Biochemist: How does a small helical binder cover a greasy patch while also suiting the charged side chains around it? That is the problem posed by this site on a bacterial Xre family transcriptional regulator.

The target is: MELGEKLKRIRKNLKDKTLQEVYEGTNISVSFLSDIERGKTKPSIDTLRKLADYYEVNWSDLLDVNEEEKKIDDTDLYPPGLKVLINDQHDLDPNVIEVMLAMERRAKRKPETKEDWRDYYFSIKYLMGL

The starting minibinder is: PPGETPEERHRRLLEELVGSPPAQRLLARYSAARDRVFAEYPGQPEAAKARMREVVVELKREYDEAQQ

A model of the two together, with the target as the first chain:
Amino acid sequence: MELGEKLKRIRKNLKDKTLQEVYEGTNISVSFLSDIERGKTKPSIDTLRKLADYYEVNWSDLLDVNEEEKKIDDTDLYPPGLKVLINDQHDLDPNVIEVMLAMERRAKRKPETKEDWRDYYFSIKYLMGL
Amino acid sequence: PPGETPEERHRRLLEELVGSPPAQRLLARYSAARDRVFAEYPGQPEAAKARMREVVVELKREYDEAQQ
Repeated sequence: MELGEKLKRIRKNLKDKTLQEVYEGTNISVSFLSDIERGKTKPSIDTLRKLADYYEVNWSDLLDVNEEEKKIDDTDLYPPGLKVLINDQHDLDPNVIEVMLAMERRAKRKPETKEDWRDYYFSIKYLMGL
Repeated sequence: PPGETPEERHRRLLEELVGSPPAQRLLARYSAARDRVFAEYPGQPEAAKARMREVVVELKREYDEAQQ
């Protein structure tokens, strides 16, 4: 399923929200939202993070595509610093990554660099006893 | 689930991954402390990170003691 179609389904599955309501909650224009949902433009990571936060979904919900398509676009949805970290460290626990992405969504001061994300990852892992 | 608030979804994900309300409160305390510490060190991210490493150890110790 294409990303735009998935976003449209999520919007409807979140109690039939209109594009106007999404605009009011995200400050992303109705025309841009429509273009994204129709596959006419590819949203930035920033835009996807705003939409994921608004729709109350995880990154994993947005990445639920077939494995081939997922391999091609998988890393485009992660924050840049996290992508660098994952590329450099192959043994990261995906459950910790999922938790820290959910926590980062609500953080006032978000991790930015690879080192920020590394500190975040290992802090959460340590606290969880993993 | 339909009708879930952002706060409810966050709690559910943590429950699925960490398995207990005390652990969820621990992670919430960490998040709140991180916001506070970074606000106390504007423009000084390395100092904030160093402080947070101390905070993490403290939180874990308190959590472990409470689980005894």

Structural biologist: Every structure and binding outcome here is computed, not measured. The binder has 68 residues, so higher numbers always belong to the target. Its three helices meet a patch formed by Val99, Met103, Tyr120, Tyr126, Leu127 and Met128, bordered by basic Lys108 and Arg109 and acidic Asp116 and Asp119.

Biochemist: In binder helix 2, Leu27 rests against Met103, Leu127 and Met128, while Asp35 touches Lys108 and hydrogen-bonds to its backbone. Should L27I/D35G be avoided?

Structural biologist: Yes, predicted binding drops sharply, and no reliable complex emerges. Beta-branched isoleucine and flexible glycine could each unsettle the helix, but their effects cannot be separated.

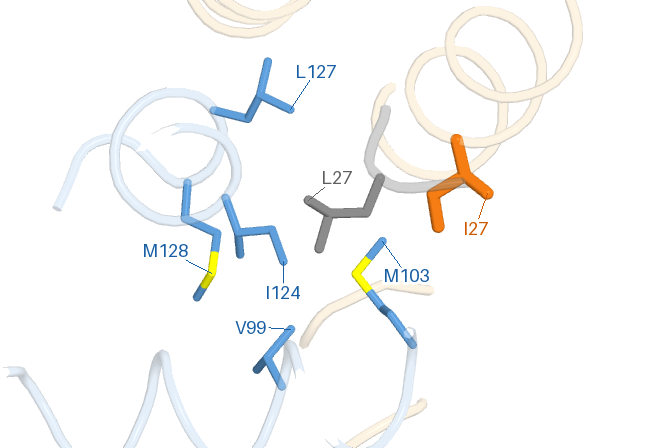
L27I on the earlier pose near Met103, Leu127 and Met128, with the old side chain gray, the new one orange and target residues blue. Throughout, dashed lines are the polar contacts of just the one model drawn; the discussion ignores those that don't recur across predictions.

Biochemist: Binder Arg9, in helix 1, grazes the target's Asn58. Which way does R9N move binding?

Structural biologist: Essentially neither way, in the prediction. Asn9 has no lasting target contact, suggesting that the arginine contributes little. The starting design stays.

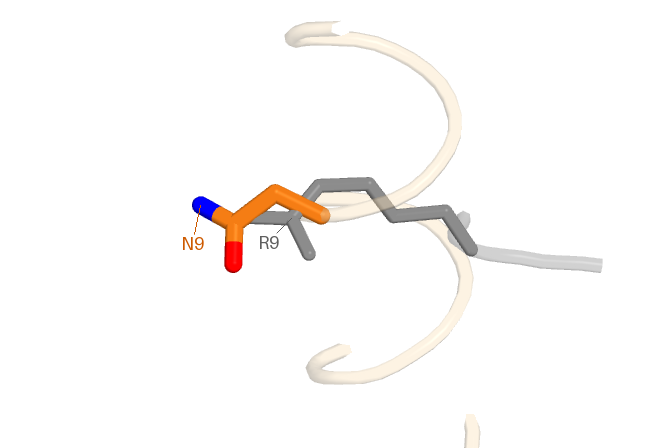
R9N, with no target residue near enough to draw.

Biochemist: Val56 in helix 3 sits against the target's Tyr126 and Leu127. Does V56I weaken the hold?

Structural biologist: Yes, the modelled hold is far weaker, and the mutant cannot be placed with confidence. Perhaps this spot lacks room for even one more carbon.

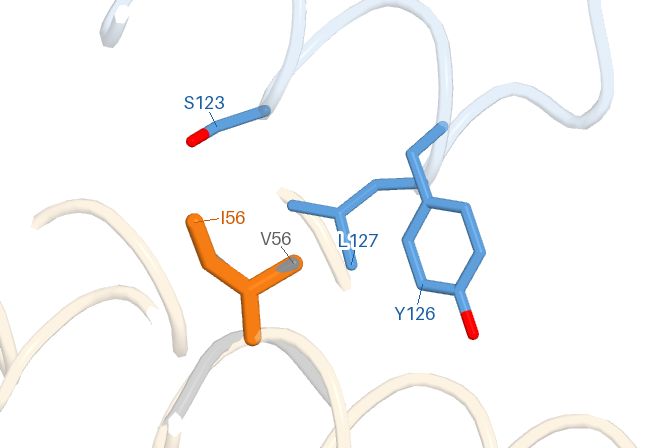
V56I on the earlier pose, beside Ser123, Tyr126 and Leu127.

Biochemist: Leu13 in helix 1 has no steady partner, and Ser31 in helix 2 just brushes Met103. Should L13H/S31D be avoided?

Structural biologist: No, it boosts predicted binding and becomes the best design so far. The binder shifts: His13 skims Ala102 and Arg105, Asp31 hydrogen-bonds to Tyr120, and Asp35 loses its bond to Lys108. Pairing a carboxylate with the tyrosine hydroxyl may help, though neither edit is isolated.

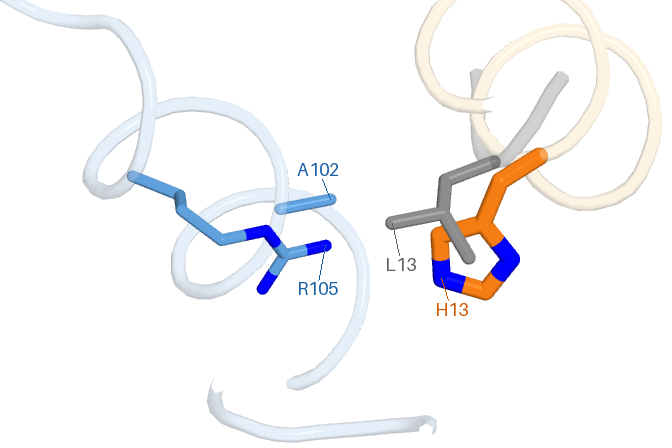
L13H beside the target's Ala102 and Arg105.

Biochemist: Binder Arg9 now grazes the target's Lys17. Arg34 in helix 2 bonds to the Arg109 backbone and lies against Arg109, Pro111 and Tyr120. Where does R9H/R34M take binding?

Structural biologist: Steeply downward, as computed. His9 finds no stable contact. In a shifted pose, Met34 still touches Arg109 and Tyr120, but the backbone bond goes, as does Asp31's bond to Tyr120. I suspect the methionine, whose side chain cannot donate a hydrogen bond, without excluding His9.

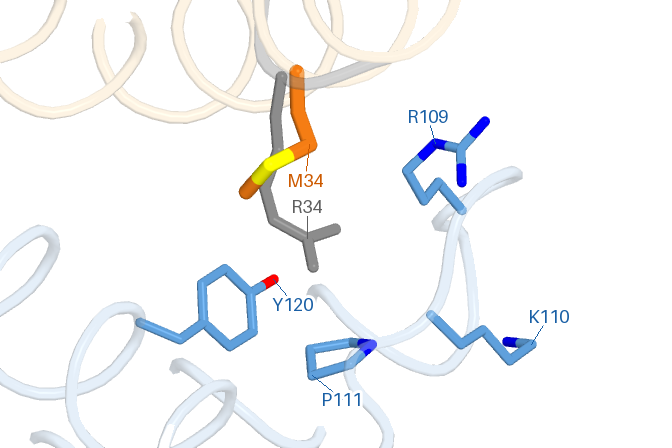
R34M among Arg109, Lys110, Pro111 and Tyr120.

Biochemist: In helix 3, Leu59 scarcely reaches Leu127, while Lys60 lies along Tyr126 and Leu127. Does L59F/K60E loosen the hold?

Structural biologist: Yes, the predicted hold is greatly reduced, with no trustworthy pose to inspect. Glutamate reverses the charge and offers less hydrocarbon than lysine, which might matter, as might the added ring.

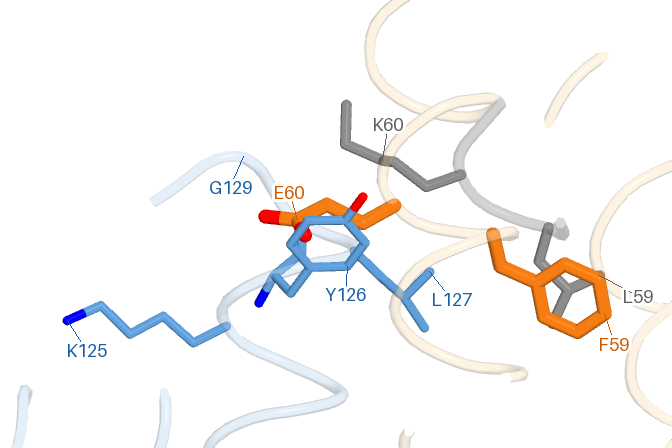
L59F/K60E on the earlier pose, near Lys125, Tyr126, Leu127 and Gly129.

Biochemist: Tyr30 in helix 2 covers Tyr120, Ser123 and Leu127, a turn away from Arg34 and its bond to Arg109. Should Y30F/R34F be avoided?

Structural biologist: Yes, computed binding falls a long way. Phe30 keeps those partners and adds Met103 and Ile124, and binder Lys49 gains a salt bridge to Asp119. Phe34, however, merely touches Arg109. Extra packing apparently cannot make up for losing the arginine, the tyrosine hydroxyl, or both.

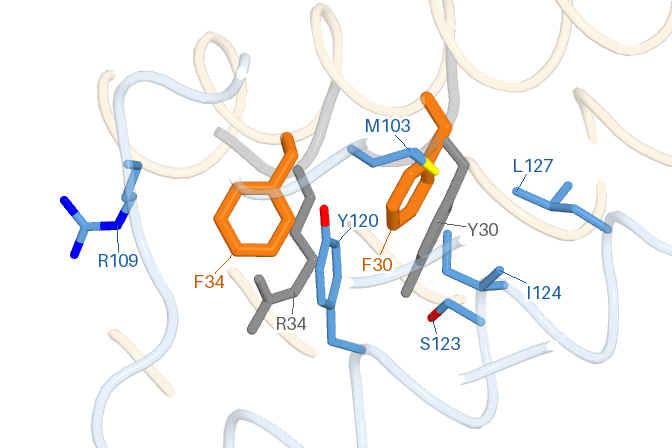
Y30F/R34F with Met103, Arg109, Tyr120, Ser123, Ile124 and Leu127.

Biochemist: Ala23 in helix 2 makes no consistent target contact. What direction does binding take with A23F?

Structural biologist: Upward: predicted binding improves, and the edit is carried forward. Phe23 reaches Leu127 and Met128, probably covering hydrophobic surface that alanine is too short to reach. As the pose shifts, binder Lys49 forms a salt bridge with Asp119 and Val56 meets Ser123.

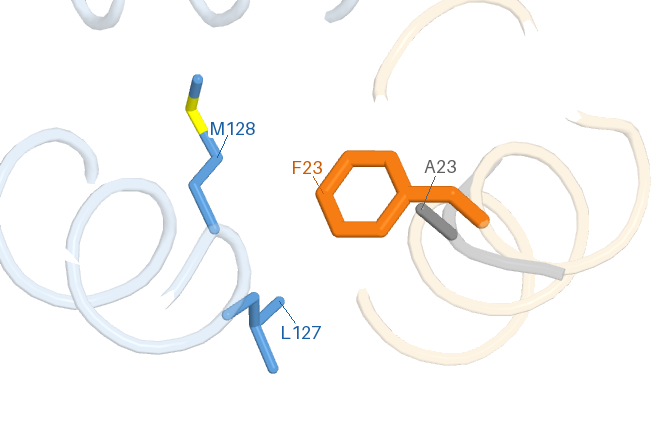
A23F beside the target's Leu127 and Met128.

Biochemist: Lys49, in helix 3, now pairs with both Asp116 and Asp119. Does K49M reduce the hold?

Structural biologist: No, the expected hold is about the same, and the edit is not kept. Met49 leans on Asp119, binder Arg53 bridges to that aspartate, and Asp31 loses its Tyr120 bond. The arginine may compensate for the missing lysine.

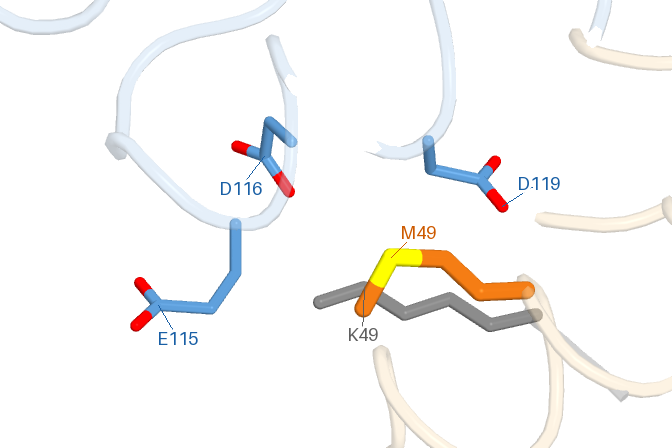
K49M near Glu115, Asp116 and Asp119.

Biochemist: Arg34 bonds to the Arg109 backbone and touches Tyr120, but brings two positive charges close together. Phe38, also in helix 2, rests on Arg109. Should R34Y/F38A be avoided?

Structural biologist: Yes, modelled binding drops. Both replacements still touch Arg109, but the backbone bond disappears, along with the Asp31–Tyr120 and Lys49–Asp116 links. Those losses seem to outweigh any relief from repulsion.

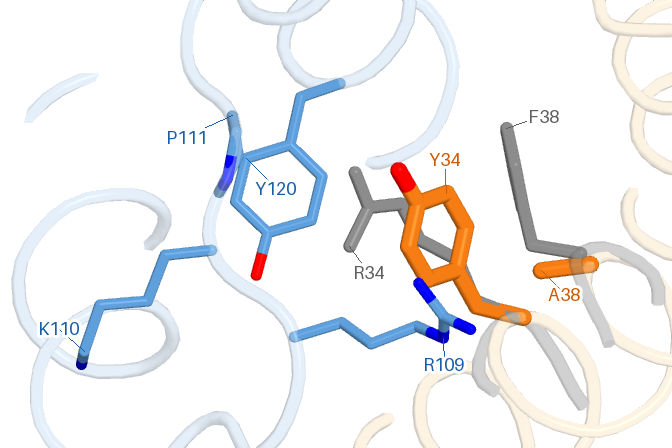
R34Y/F38A beside Arg109, Lys110, Pro111 and Tyr120.

Biochemist: Leu14 in helix 1 contacts Asn95 and Leu130, and Phe23 covers Leu127 and Met128. Which way does the L14V/F23K mutant go?

Structural biologist: No real change is predicted, so neither edit is retained. The binder resettles with Val14 on Val99 and Ala102, while Lys23 lies against Met128 and bonds to its backbone. His13 also bonds to Glu98. These polar links may offset lost packing, including that of binder Leu17 on Met128.

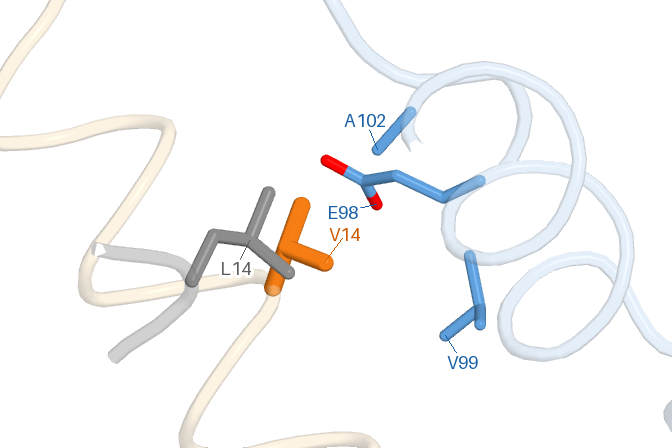
L14V near Glu98, Val99 and Ala102.

Biochemist: Leu26 in helix 2 touches Leu127, and Lys60 spans Tyr126 and Leu127. Does L26F/K60R weaken the grip?

Structural biologist: Yes, the predicted grip is much weaker. Both positions keep their partners, and Arg60 even adds a bond to the Leu127 backbone, so the contacts do not explain the loss.

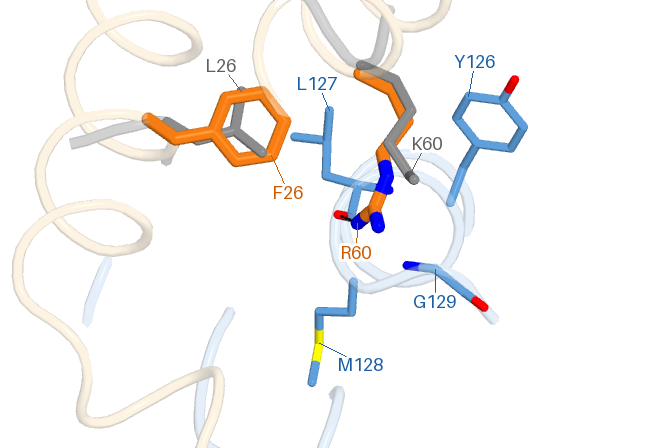
L26F/K60R with Tyr126, Leu127, Met128 and Gly129.

Biochemist: Leu17 in helix 1 meets Met128, and Asp31 bonds to Tyr120. Should L17F/D31E be avoided?

Structural biologist: Yes, binding is expected to decline. Both contacts survive and Glu31 adds Met103, but Leu14 leaves Leu130, and Arg53 replaces Lys49 in the salt bridge to Asp119. The larger side chains may disturb the neighboring fit, though the cause is unclear.

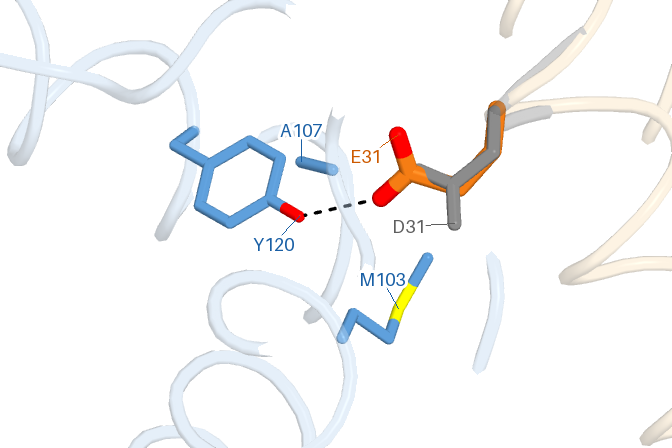
D31E beside Met103, Ala107 and Tyr120.

Biochemist: With Phe23 on Leu127 and Met128, and Leu59 just brushing Leu127, where does F23A/L59F send binding?

Structural biologist: Far downward, by the prediction. Phe59 settles on Leu127, but Ala23 loses touch with the target, and the shifted binder gives up contacts at Leu14, Leu17 and Val56. Given the earlier gain from Phe23, removing it is the likely cause.

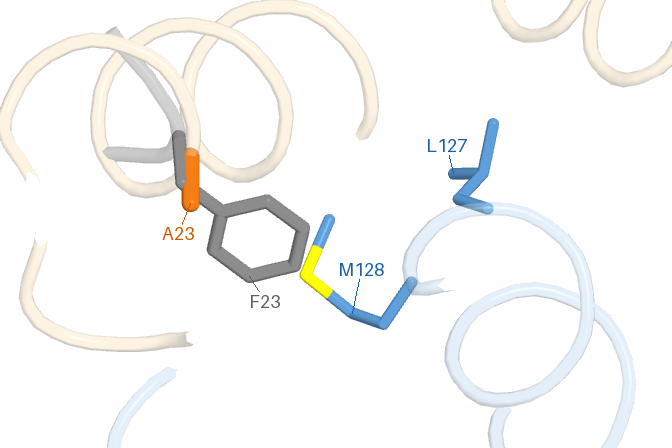
F23A beside the target's Leu127 and Met128.

Biochemist: Asp35 now only skims Lys108 and Arg109, while Lys49 pairs with Asp116 and Asp119. Does D35A/K49M reduce the hold?

Structural biologist: No, the computed hold becomes firmer, making this the best design so far. Ala35 nestles against Lys108, and Met49 against Glu115 and Asp119. Asp31 trades its Tyr120 bond for a salt bridge and backbone bond with Lys108, and Arg53 bridges to Asp119. Since K49M alone is neutral, D35A appears to matter, by itself or in combination, perhaps by freeing Lys108 for Asp31.

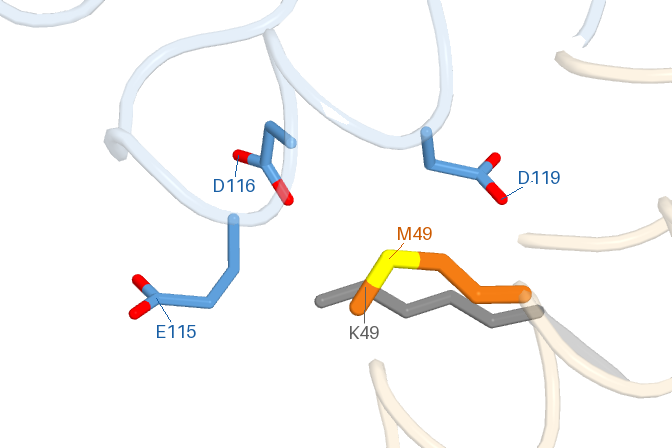
K49M with the target's Glu115, Asp116 and Asp119.

Biochemist: Leu59 still hardly touches Leu127. Should L59F on its own be avoided?

Structural biologist: Not necessarily; it is predicted to be neutral, and leucine stays. Phe59 makes no persistent target contact. That points toward K60E and F23A in the earlier pairs, although those mutants have different backgrounds.

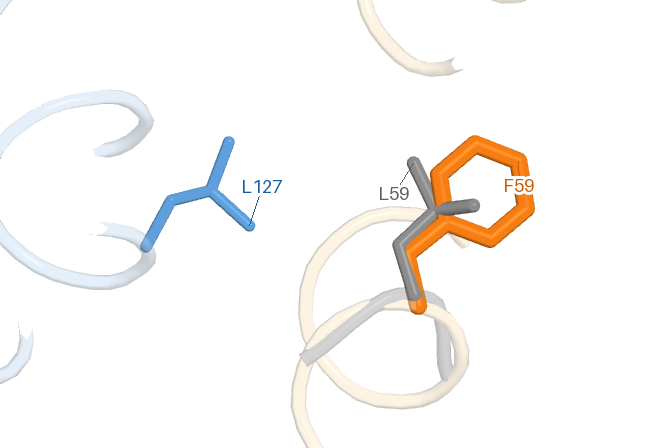
L59F near the target's Leu127.

Biochemist: Which design is best overall?

Structural biologist: The one carrying L13H/A23F/S31D/D35A/K49M, which is predicted to bind far better than the start, with a confidently modelled interface.

Its sequence is: PPGETPEERHRRHLEELVGSPPFQRLLARYDAARARVFAEYPGQPEAAMARMREVVVELKREYDEAQQ

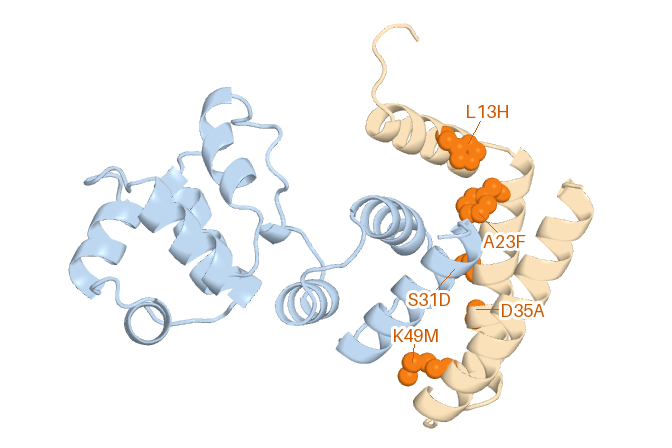
The final complex, with the target pale blue, the binder pale orange and side chains that differ from the start as orange spheres.

Biochemist: So what does this target want from a binder?

Structural biologist: The predictions favor broad hydrophobic coverage. Binder Phe23, Leu26, Leu27 and Tyr30 cover the patch around Met103, Leu127 and Met128, with Phe23 the clearest single gain. Leu14, Leu17 and Val18 flank it from helix 1, while Val56, Val57 and Lys60 line Tyr126.

At the charged rim, they favor Arg34 bonding to the Arg109 backbone, acidic Asp31 and small Ala35 beside Lys108, and basic Arg53 facing Asp119. Position 49 accepts lysine or methionine, and positions 9 and 59 tolerate the single edits tried.

They argue against isoleucine at 56 and a return to alanine at 23. Every mutant replacing Arg34 or Lys60 also fares worse, as do L27I/D35G and L17F/D31E, but those warnings all rest on paired edits.